# Editing a minibinder against a bacterial PIN domain-containing protein

The target is a PIN domain-containing protein from bacteria.

Target sequence: MRVFVDTNIVISSMLFPNGKVAKVFSHLLEKHTVIISSYTKNECKEVFEKKFPSKMEQLEIFFDGINFEEFKSPDKIDEKRYPKIRDIKDLPVLVSAILSDSDILLTGDKDFEDIKIDKPLIFTPAKYYELIENKA

Starting minibinder: QSKKSSKEMAKELEEFAEELIKDDFLENLANLFDEEEFEDMFATVFPAMNDEMAKVFEKIFKKAAKKGYSDEEARREAIVAFYLFFMIEAEKQ

Co-folded model of the target and the binder:
Amino acid sequence: MRVFVDTNIVISSMLFPNGKVAKVFSHLLEKHTVIISSYTKNECKEVFEKKFPSKMEQLEIFFDGINFEEFKSPDKIDEKRYPKIRDIKDLPVLVSAILSDSDILLTGDKDFEDIKIDKPLIFTPAKYYELIENKA
Amino acid sequence: QSKKSSKEMAKELEEFAEELIKDDFLENLANLFDEEEFEDMFATVFPAMNDEMAKVFEKIFKKAAKKGYSDEEARREAIVAFYLFFMIEAEKQ
């Protein structure tokens, strides 16, 4: 499957390497095609520059050490063509997940809970973790 | 060996945590953890907390609660902020 991961999934996997999100992320890297948009990569850099400047080199090493498909996010988004979302800042994530032909958008953001689309399916890391444990 | 006073460390912690709670970053990050993970984070930071840091924890909790969060959500944000601070400080040794 093609799995699009948002900014906080990447950041959590890096900052909390022994946590459940990091385990989910490792499973995705092993079993699926992980998709990270240019918007998401830039947002990770902005967060680390602002909030964790001492870890900027570690962020670069993290991206260099994982196998993922980078999707170039669109420069302009026609908001009328897409489902309404509570926080407009999340629209580029939703649109990139749709346009990258992703099967799953993996996010913990509650603003995605009410979005009704056929593809991608929208999972939290906890929901994904339940699904892989139930298949065992 | 450079040693920071209890007040200096608490001031740095406050500035760090205030930067983390300015926007929705910490809310979105905290939503990714379950109760067991929060308990483990708190158990990691609790032995390192002194009276000055406990005052900062209450201040950060109150600021997070003013964003409209429940008391439980606000405490979780404060725990995550403190955990990250202590992990980053430990790497400097």

All structures and binding outcomes here are computed predictions, and none is a measurement.

## Round 1: L20K+F25I+D34H

With L20K+F25I+D34H, the design scores far below the starting sequence. In the binder's second helix, Phe25 originally rests against the target's Ile11, Val47, Lys51 and Phe52, whereas the smaller isoleucine only grazes that area. Lysine at binder position 20 keeps the leucine's partners and hydrogen bonds to the backbone of target Lys51, but brings like charges together. Histidine at 34 gives up a salt bridge to target Lys20. Any of these could contribute.

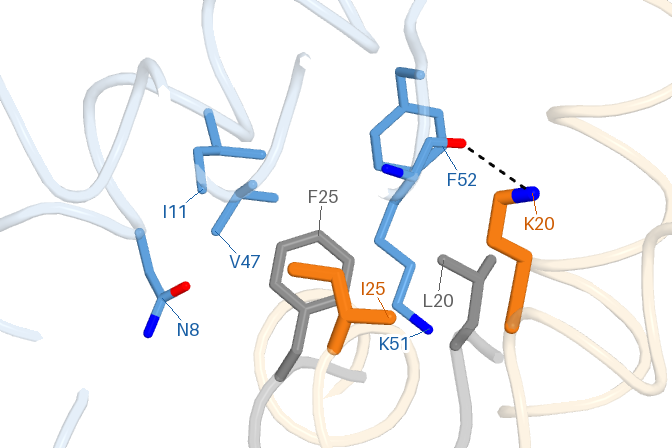
F25I and L20K near target Ile11, Val47, Lys51 and Phe52, with old side chains in gray, new ones in orange and target residues in blue. Dashes in these pictures mark polar contacts in a single prediction; the text goes by what most predictions agree on, which may be fewer bonds.

## Round 2: F33M

F33M is predicted to boost binding over the starting design. This residue sits in the loop after the binder's second helix, where phenylalanine and methionine both lie against target Phe16. Elsewhere, binder Glu19 loses its salt bridge to target Lys51. The contacts do not explain the gain, though a flexible methionine may settle against the target's ring more easily. Met33 is carried forward.

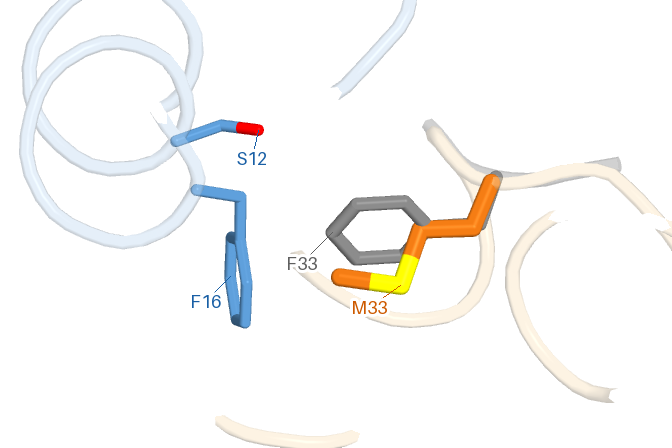
F33M beside target Ser12 and Phe16.

## Round 3: L20K+D23N+L29G

L20K+D23N+L29G makes the design much less likely to bind, by the model, than the best design so far. No reliable bound arrangement emerges, so only the old contacts offer clues. Binder Leu20 lies against target Lys51 and Phe52, Asp23 pairs with the charge of Lys51, and Leu29 covers target Ser12 and Phe16. The replacements add a positive charge, remove a negative one and strip away a hydrophobic side chain, leaving a glycine that may also loosen the second helix.

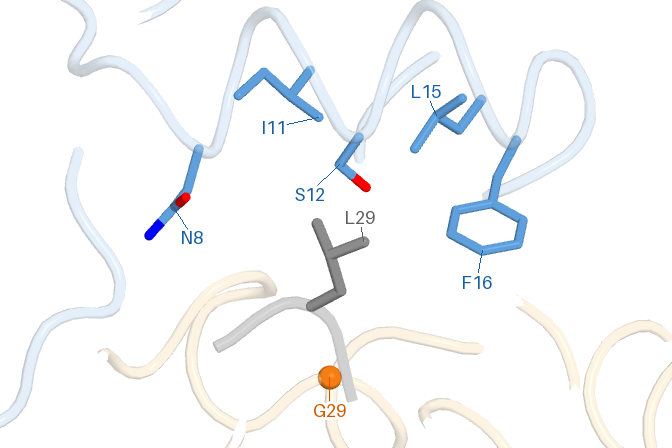
L29G with target Ile11, Ser12, Leu15 and Phe16.

## Round 4: E36N+L84M+E91N

The design carrying E36N+L84M+E91N scores below the best design so far. Two salt bridges disappear, from binder Glu36 to target Lys20 and from binder Glu91 to target Lys55, and the short, neutral asparagines make little or no contact. In the binder's fifth helix, methionine at 84 still meets target Phe16 and Phe52 but misses Leu15, which the leucine reaches. Lost charge pairing and poorer packing are both plausible causes.

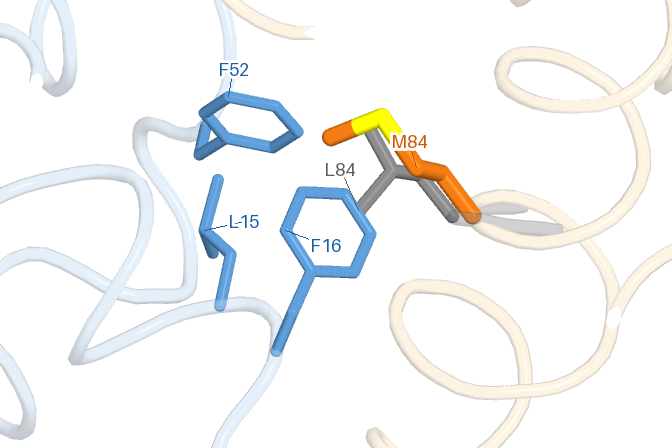
L84M among target Leu15, Phe16 and Phe52.

## Round 5: E37K

Predicted binding diminishes with E37K. Glu37, in the binder's third helix, lies along target Lys20 and hydrogen bonds to its backbone, while the new lysine finds no lasting partner. Binder Asp34 also stops packing against Lys20, and Glu36 loses its salt bridge to it. A restored bridge from binder Glu19 to target Lys51 is not enough to compensate. Reversing this one charge seems to unsettle the whole acidic cluster.

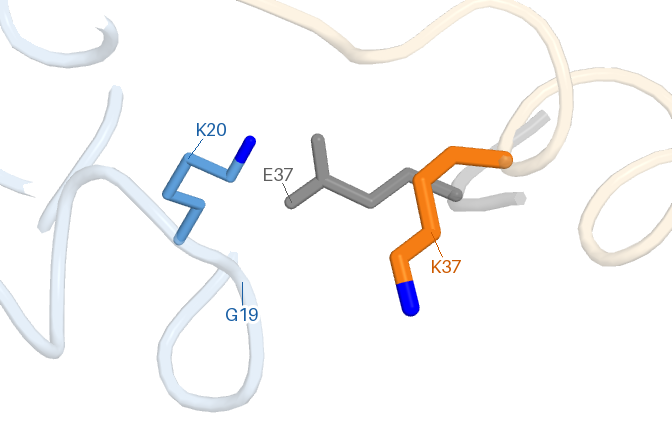
E37K next to target Gly19 and Lys20.

## Round 6: A48L

A48L scores about level with the best design so far. Neither alanine nor leucine at this spot in the binder's third helix makes lasting contact with the target, so the added bulk apparently has nothing to offer the interface. Ala48 stays.

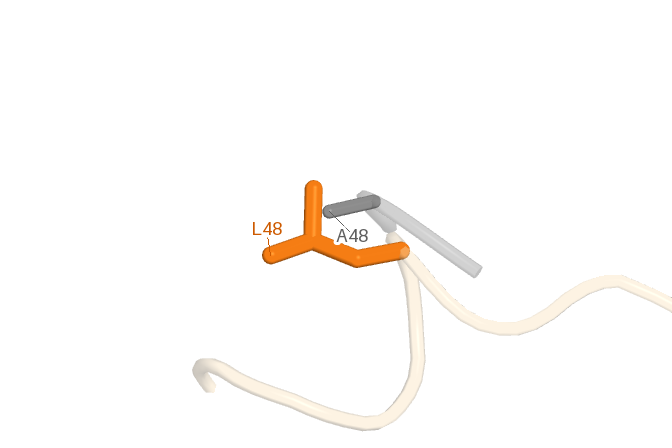
A48L, with no target residue close enough to draw.

## Round 7: E19Q+L20W+F25L

The model finds binding far less likely after E19Q+L20W+F25L. Binder position 19 is marginal before and after. Tryptophan at 20 keeps target Lys51 but loses Phe52, and leucine at 25 keeps target Ile11 and Phe52 but loses Val47 and Lys51. Binder Phe16 also comes away from Phe52. This patch appears to need a particular shape, since other hydrophobic side chains cover it less fully.

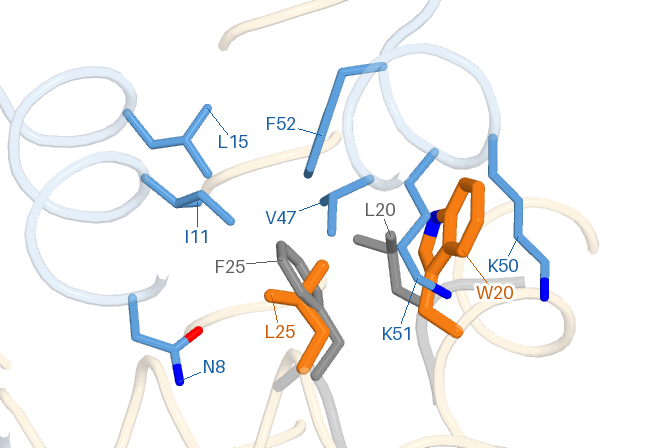
F25L and L20W around target Ile11, Val47, Lys51 and Phe52.

## Round 8: K63L+A65V+M87Q

K63L+A65V+M87Q scores above the best design so far. Positions 63 and 65, in the binder's fourth helix, stay clear of the target. In the fifth helix, Met87 has no lasting contact, but glutamine hydrogen bonds to the backbone of target Leu15 and to target Lys55. Its amide can both donate and accept hydrogen bonds, which suits these partners. That is a tempting explanation, although the other two replacements could act through the binder's fold. All three are carried forward with Met33.

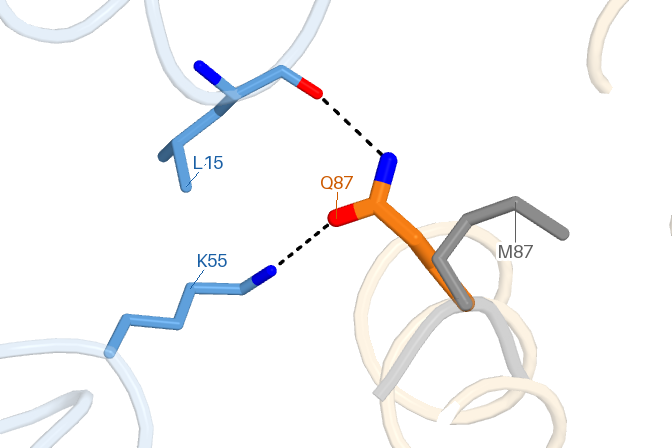
M87Q with target Leu15 and Lys55.

## Round 9: F16Y+L84V+I88T

F16Y+L84V+I88T is predicted to diminish binding sharply relative to the updated design. Tyrosine at binder position 16 stays on target Phe52 and adds a hydrogen bond to the Lys51 backbone. The shorter valine at 84 no longer reaches target Leu15, and threonine at 88 leaves Phe52 while hydrogen bonding to target Lys55. The new polar contacts probably cannot make up for the thinner hydrophobic packing.

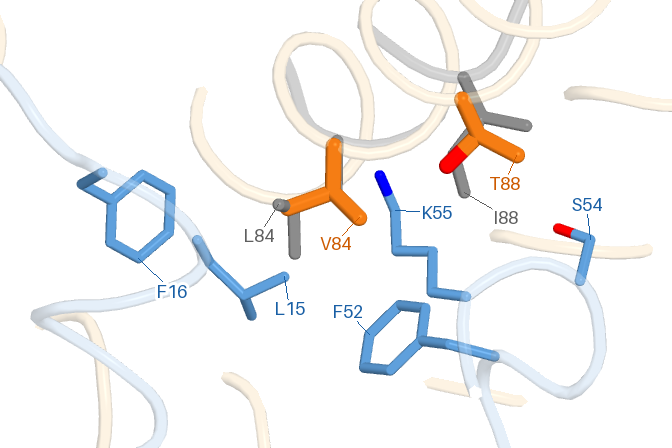
L84V and I88T facing target Leu15, Phe16, Phe52 and Lys55.

## Round 10: F16W+D23W+E91Q

Against the best design so far, F16W+D23W+E91Q scores much lower. Tryptophan at binder position 16 touches target Phe52, as before, and hydrogen bonds to the Lys51 backbone. Two salt bridges go: Trp23 merely leans on target Lys51, and Gln91 offers target Lys55 an uncharged hydrogen bond. Binder Phe25 also loses Lys51. Weaker charge pairing may be responsible, as may crowding by two large rings.

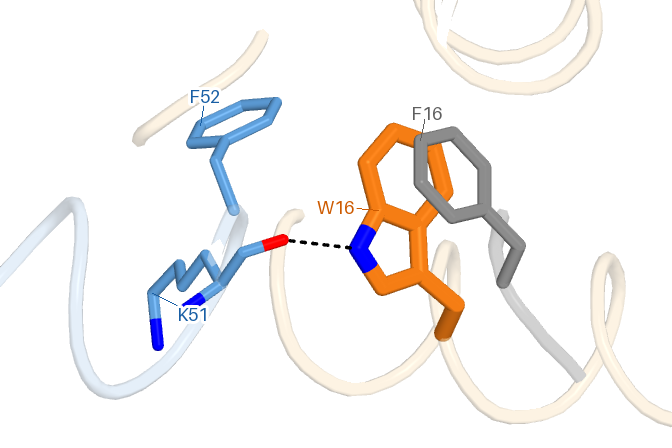
F16W beside target Lys51 and Phe52.

## Round 11: I21F+M33F+E37D

A large drop in predicted binding follows I21F+M33F+E37D, yet the contacts hardly change. Binder position 21 remains off the target, Phe33 meets target Phe16, and Asp37 keeps the glutamate's packing and backbone hydrogen bond with target Lys20. Undoing round 2 probably costs something, but the size of the drop is unexplained.

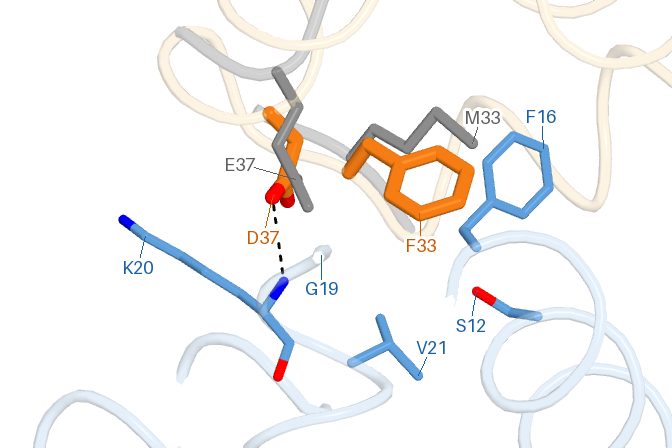
E37D and M33F near target Phe16, Gly19 and Lys20.

## Round 12: L29H+N31I+I88F

L29H+N31I+I88F leaves the design far less likely to bind, by the model. Histidine at binder position 29 abandons target Ser12 and Phe16 for Asn8 and Ile11. Ile31 newly touches target Asn8, Val21 and Pro125, and Phe88 adds target Leu15 to the isoleucine's partners. Meanwhile, binder Phe25 slides from Ile11 to Leu15, and binder Leu32 loses Asn8. The new contacts seem to come at the price of displacing the second helix.

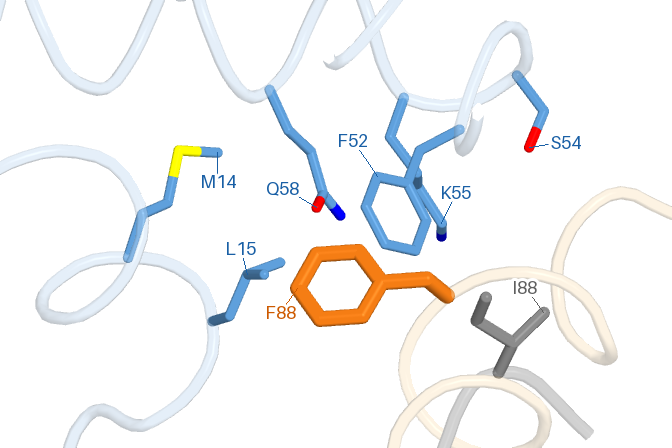
I88F near target Leu15, Phe52 and Lys55.

## Round 13: D23Q+L29M+D34Y

The D23Q+L29M+D34Y variant scores well below the best design so far, and the model cannot place it on the target with confidence. The binder's two loop aspartates, 23 and 34, normally form salt bridges with target Lys51 and Lys20, which neither glutamine nor tyrosine can do. Methionine also reshapes the side chain that covers target Ser12 and Phe16. Losing both charges is a likely factor, though it is not tested alone.

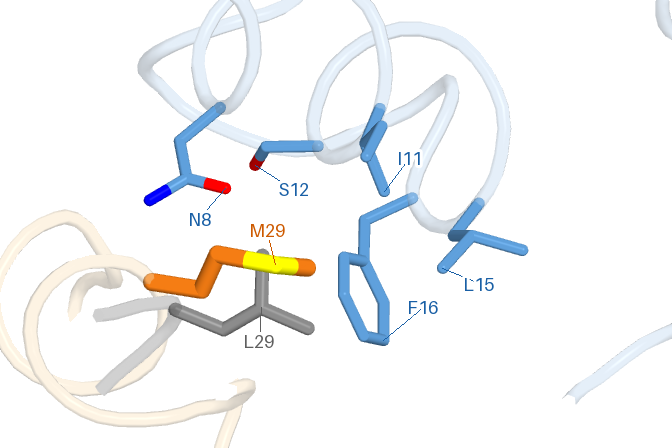
L29M with target Ile11, Ser12, Leu15 and Phe16.

## Round 14: F61Y

Predicted binding is essentially unchanged by F61Y. Both rings, in the binder's fourth helix, lack any lasting contact with the target, and the added hydroxyl appears to be tolerated. Phe61 is retained.

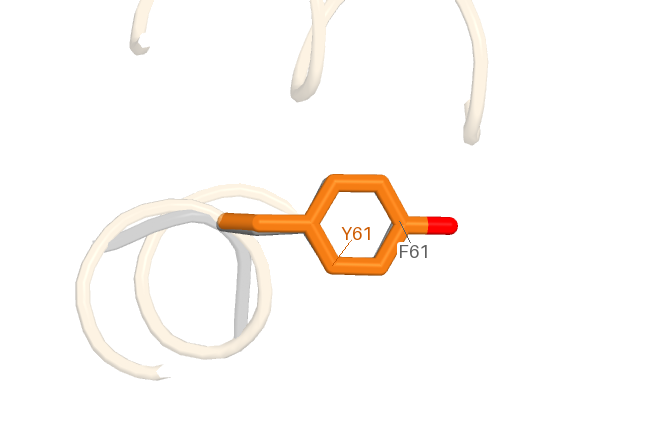
F61Y, with no target residue within drawing range.

## Round 15: M33L+E37L+I88T

The model expects M33L+E37L+I88T to diminish binding greatly. Binder Leu33 still meets target Phe16. Leucine at 37 turns to that ring too, giving up the glutamate's hold on target Lys20, and binder Asp34 loses its salt bridge there. Threonine at 88 again leaves target Phe52 and this time only brushes Ser54 and Lys55. Extra hydrophobic contact at target Phe16 seems a poor trade for these losses.

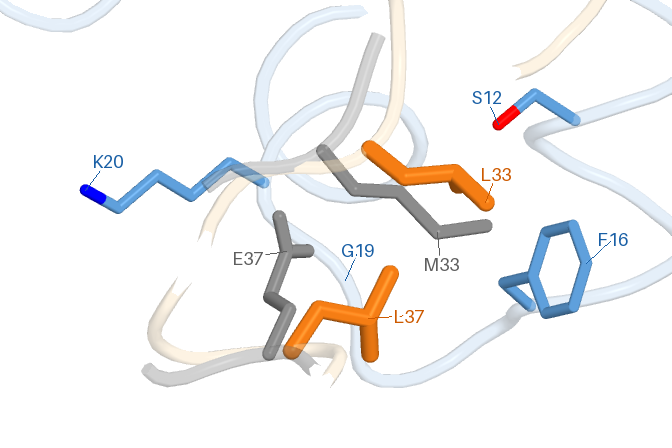
E37L and M33L near target Phe16 and Lys20.

## Round 16: N28L+M33K+E37W

With N28L+M33K+E37W, binding is much less likely, by the model, and no dependable complex is predicted. In the best design so far, binder Asn28 touches target Asn8, Met33 lies on target Phe16, and Glu37 holds target Lys20. A charged lysine may suit the aromatic surface poorly, and tryptophan cannot supply the glutamate's carboxylate, but the individual effects are unknown.

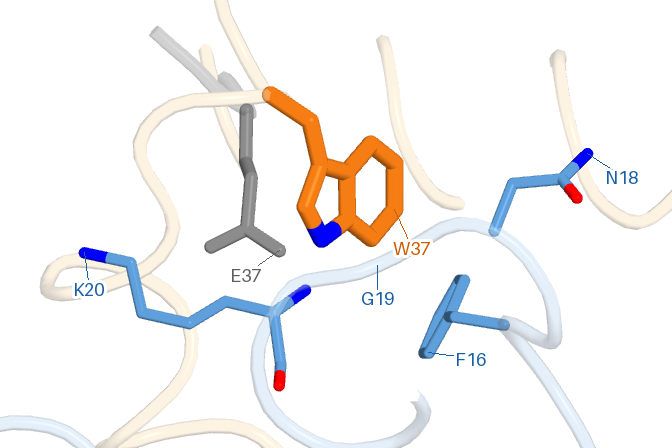
E37W beside target Phe16, Gly19 and Lys20.

## Round 17: N28K

N28K scores about the same as the best design so far. Lysine in the binder's second helix rests against target Asn8 just as asparagine does, which suggests that this contact tolerates a change in length and charge. Asn28 stays.

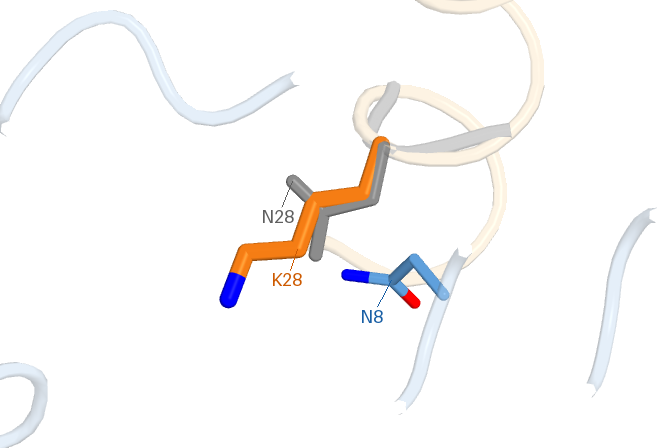
N28K next to target Asn8.

## Round 18: F16K+E19Y+L20I

F16K+E19Y+L20I is predicted to diminish binding steeply. All three positions lie in the binder's first helix. Lysine at 16 loses the ring's contact with target Phe52, and isoleucine at 20 also leaves Phe52 and only skims target Lys51. Tyr19 gains a hydrogen bond to the backbone of target Lys50, but that is probably small compensation for uncovering an aromatic side chain.

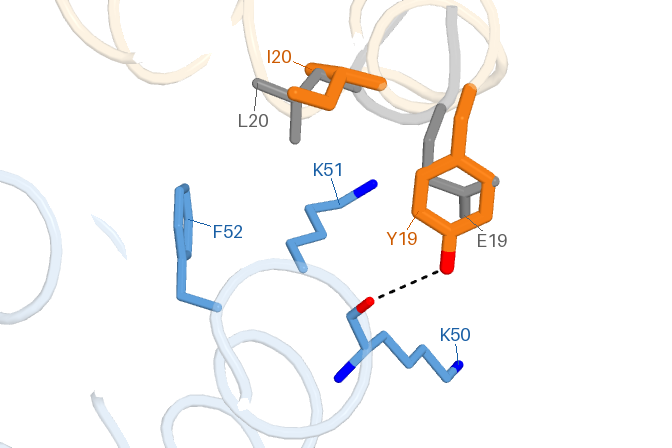
E19Y and L20I near target Lys50, Lys51 and Phe52.

## The best design and what the target wants

The best design overall comes from round 8 and carries F33M+K63L+A65V+M87Q. It scores above the starting sequence, and its interface is predicted with confidence.

Final sequence: QSKKSSKEMAKELEEFAEELIKDDFLENLANLMDEEEFEDMFATVFPAMNDEMAKVFEKIFKLAVKKGYSDEEARREAIVAFYLFFQIEAEKQ

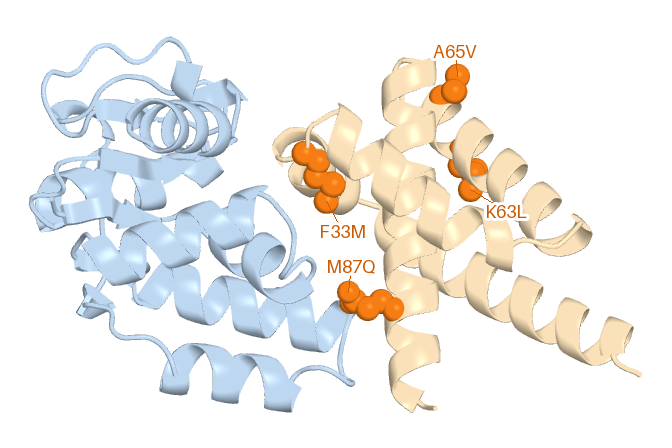
The final complex, with the target in pale blue, the binder in pale orange and side chains that differ from the start as orange spheres.

The predictions favor close hydrophobic packing over the target's two exposed phenylalanines. Binder Phe16, Leu20, Phe25, Leu84 and Ile88 surround target Phe52, with Phe25 extending to Ile11 and Val47, and Leu84 to Leu15. Binder Leu29, Met33, Met41, Tyr83 and Leu84 cover target Phe16, while Leu32 meets target Asn8 and Pro125. At binder position 33, methionine is preferred to phenylalanine.

Around that core, the predictions favor acidic partners for the target's lysines: binder Asp23 for Lys51, Glu91 for Lys55, and Asp34, Glu36 and Glu37 for Lys20. Glutamine at binder position 87 adds hydrogen bonds to Leu15 and Lys55, though its benefit is seen only alongside Leu63 and Val65. Binder positions 28, 48 and 61 tolerate the single replacements tried there.

The clearest thing to avoid is a positive charge at binder position 37. The combined replacements also argue against neutralizing the acidic rim, shrinking or reshaping the hydrophobic core, and trading established packing for an extra hydrogen bond.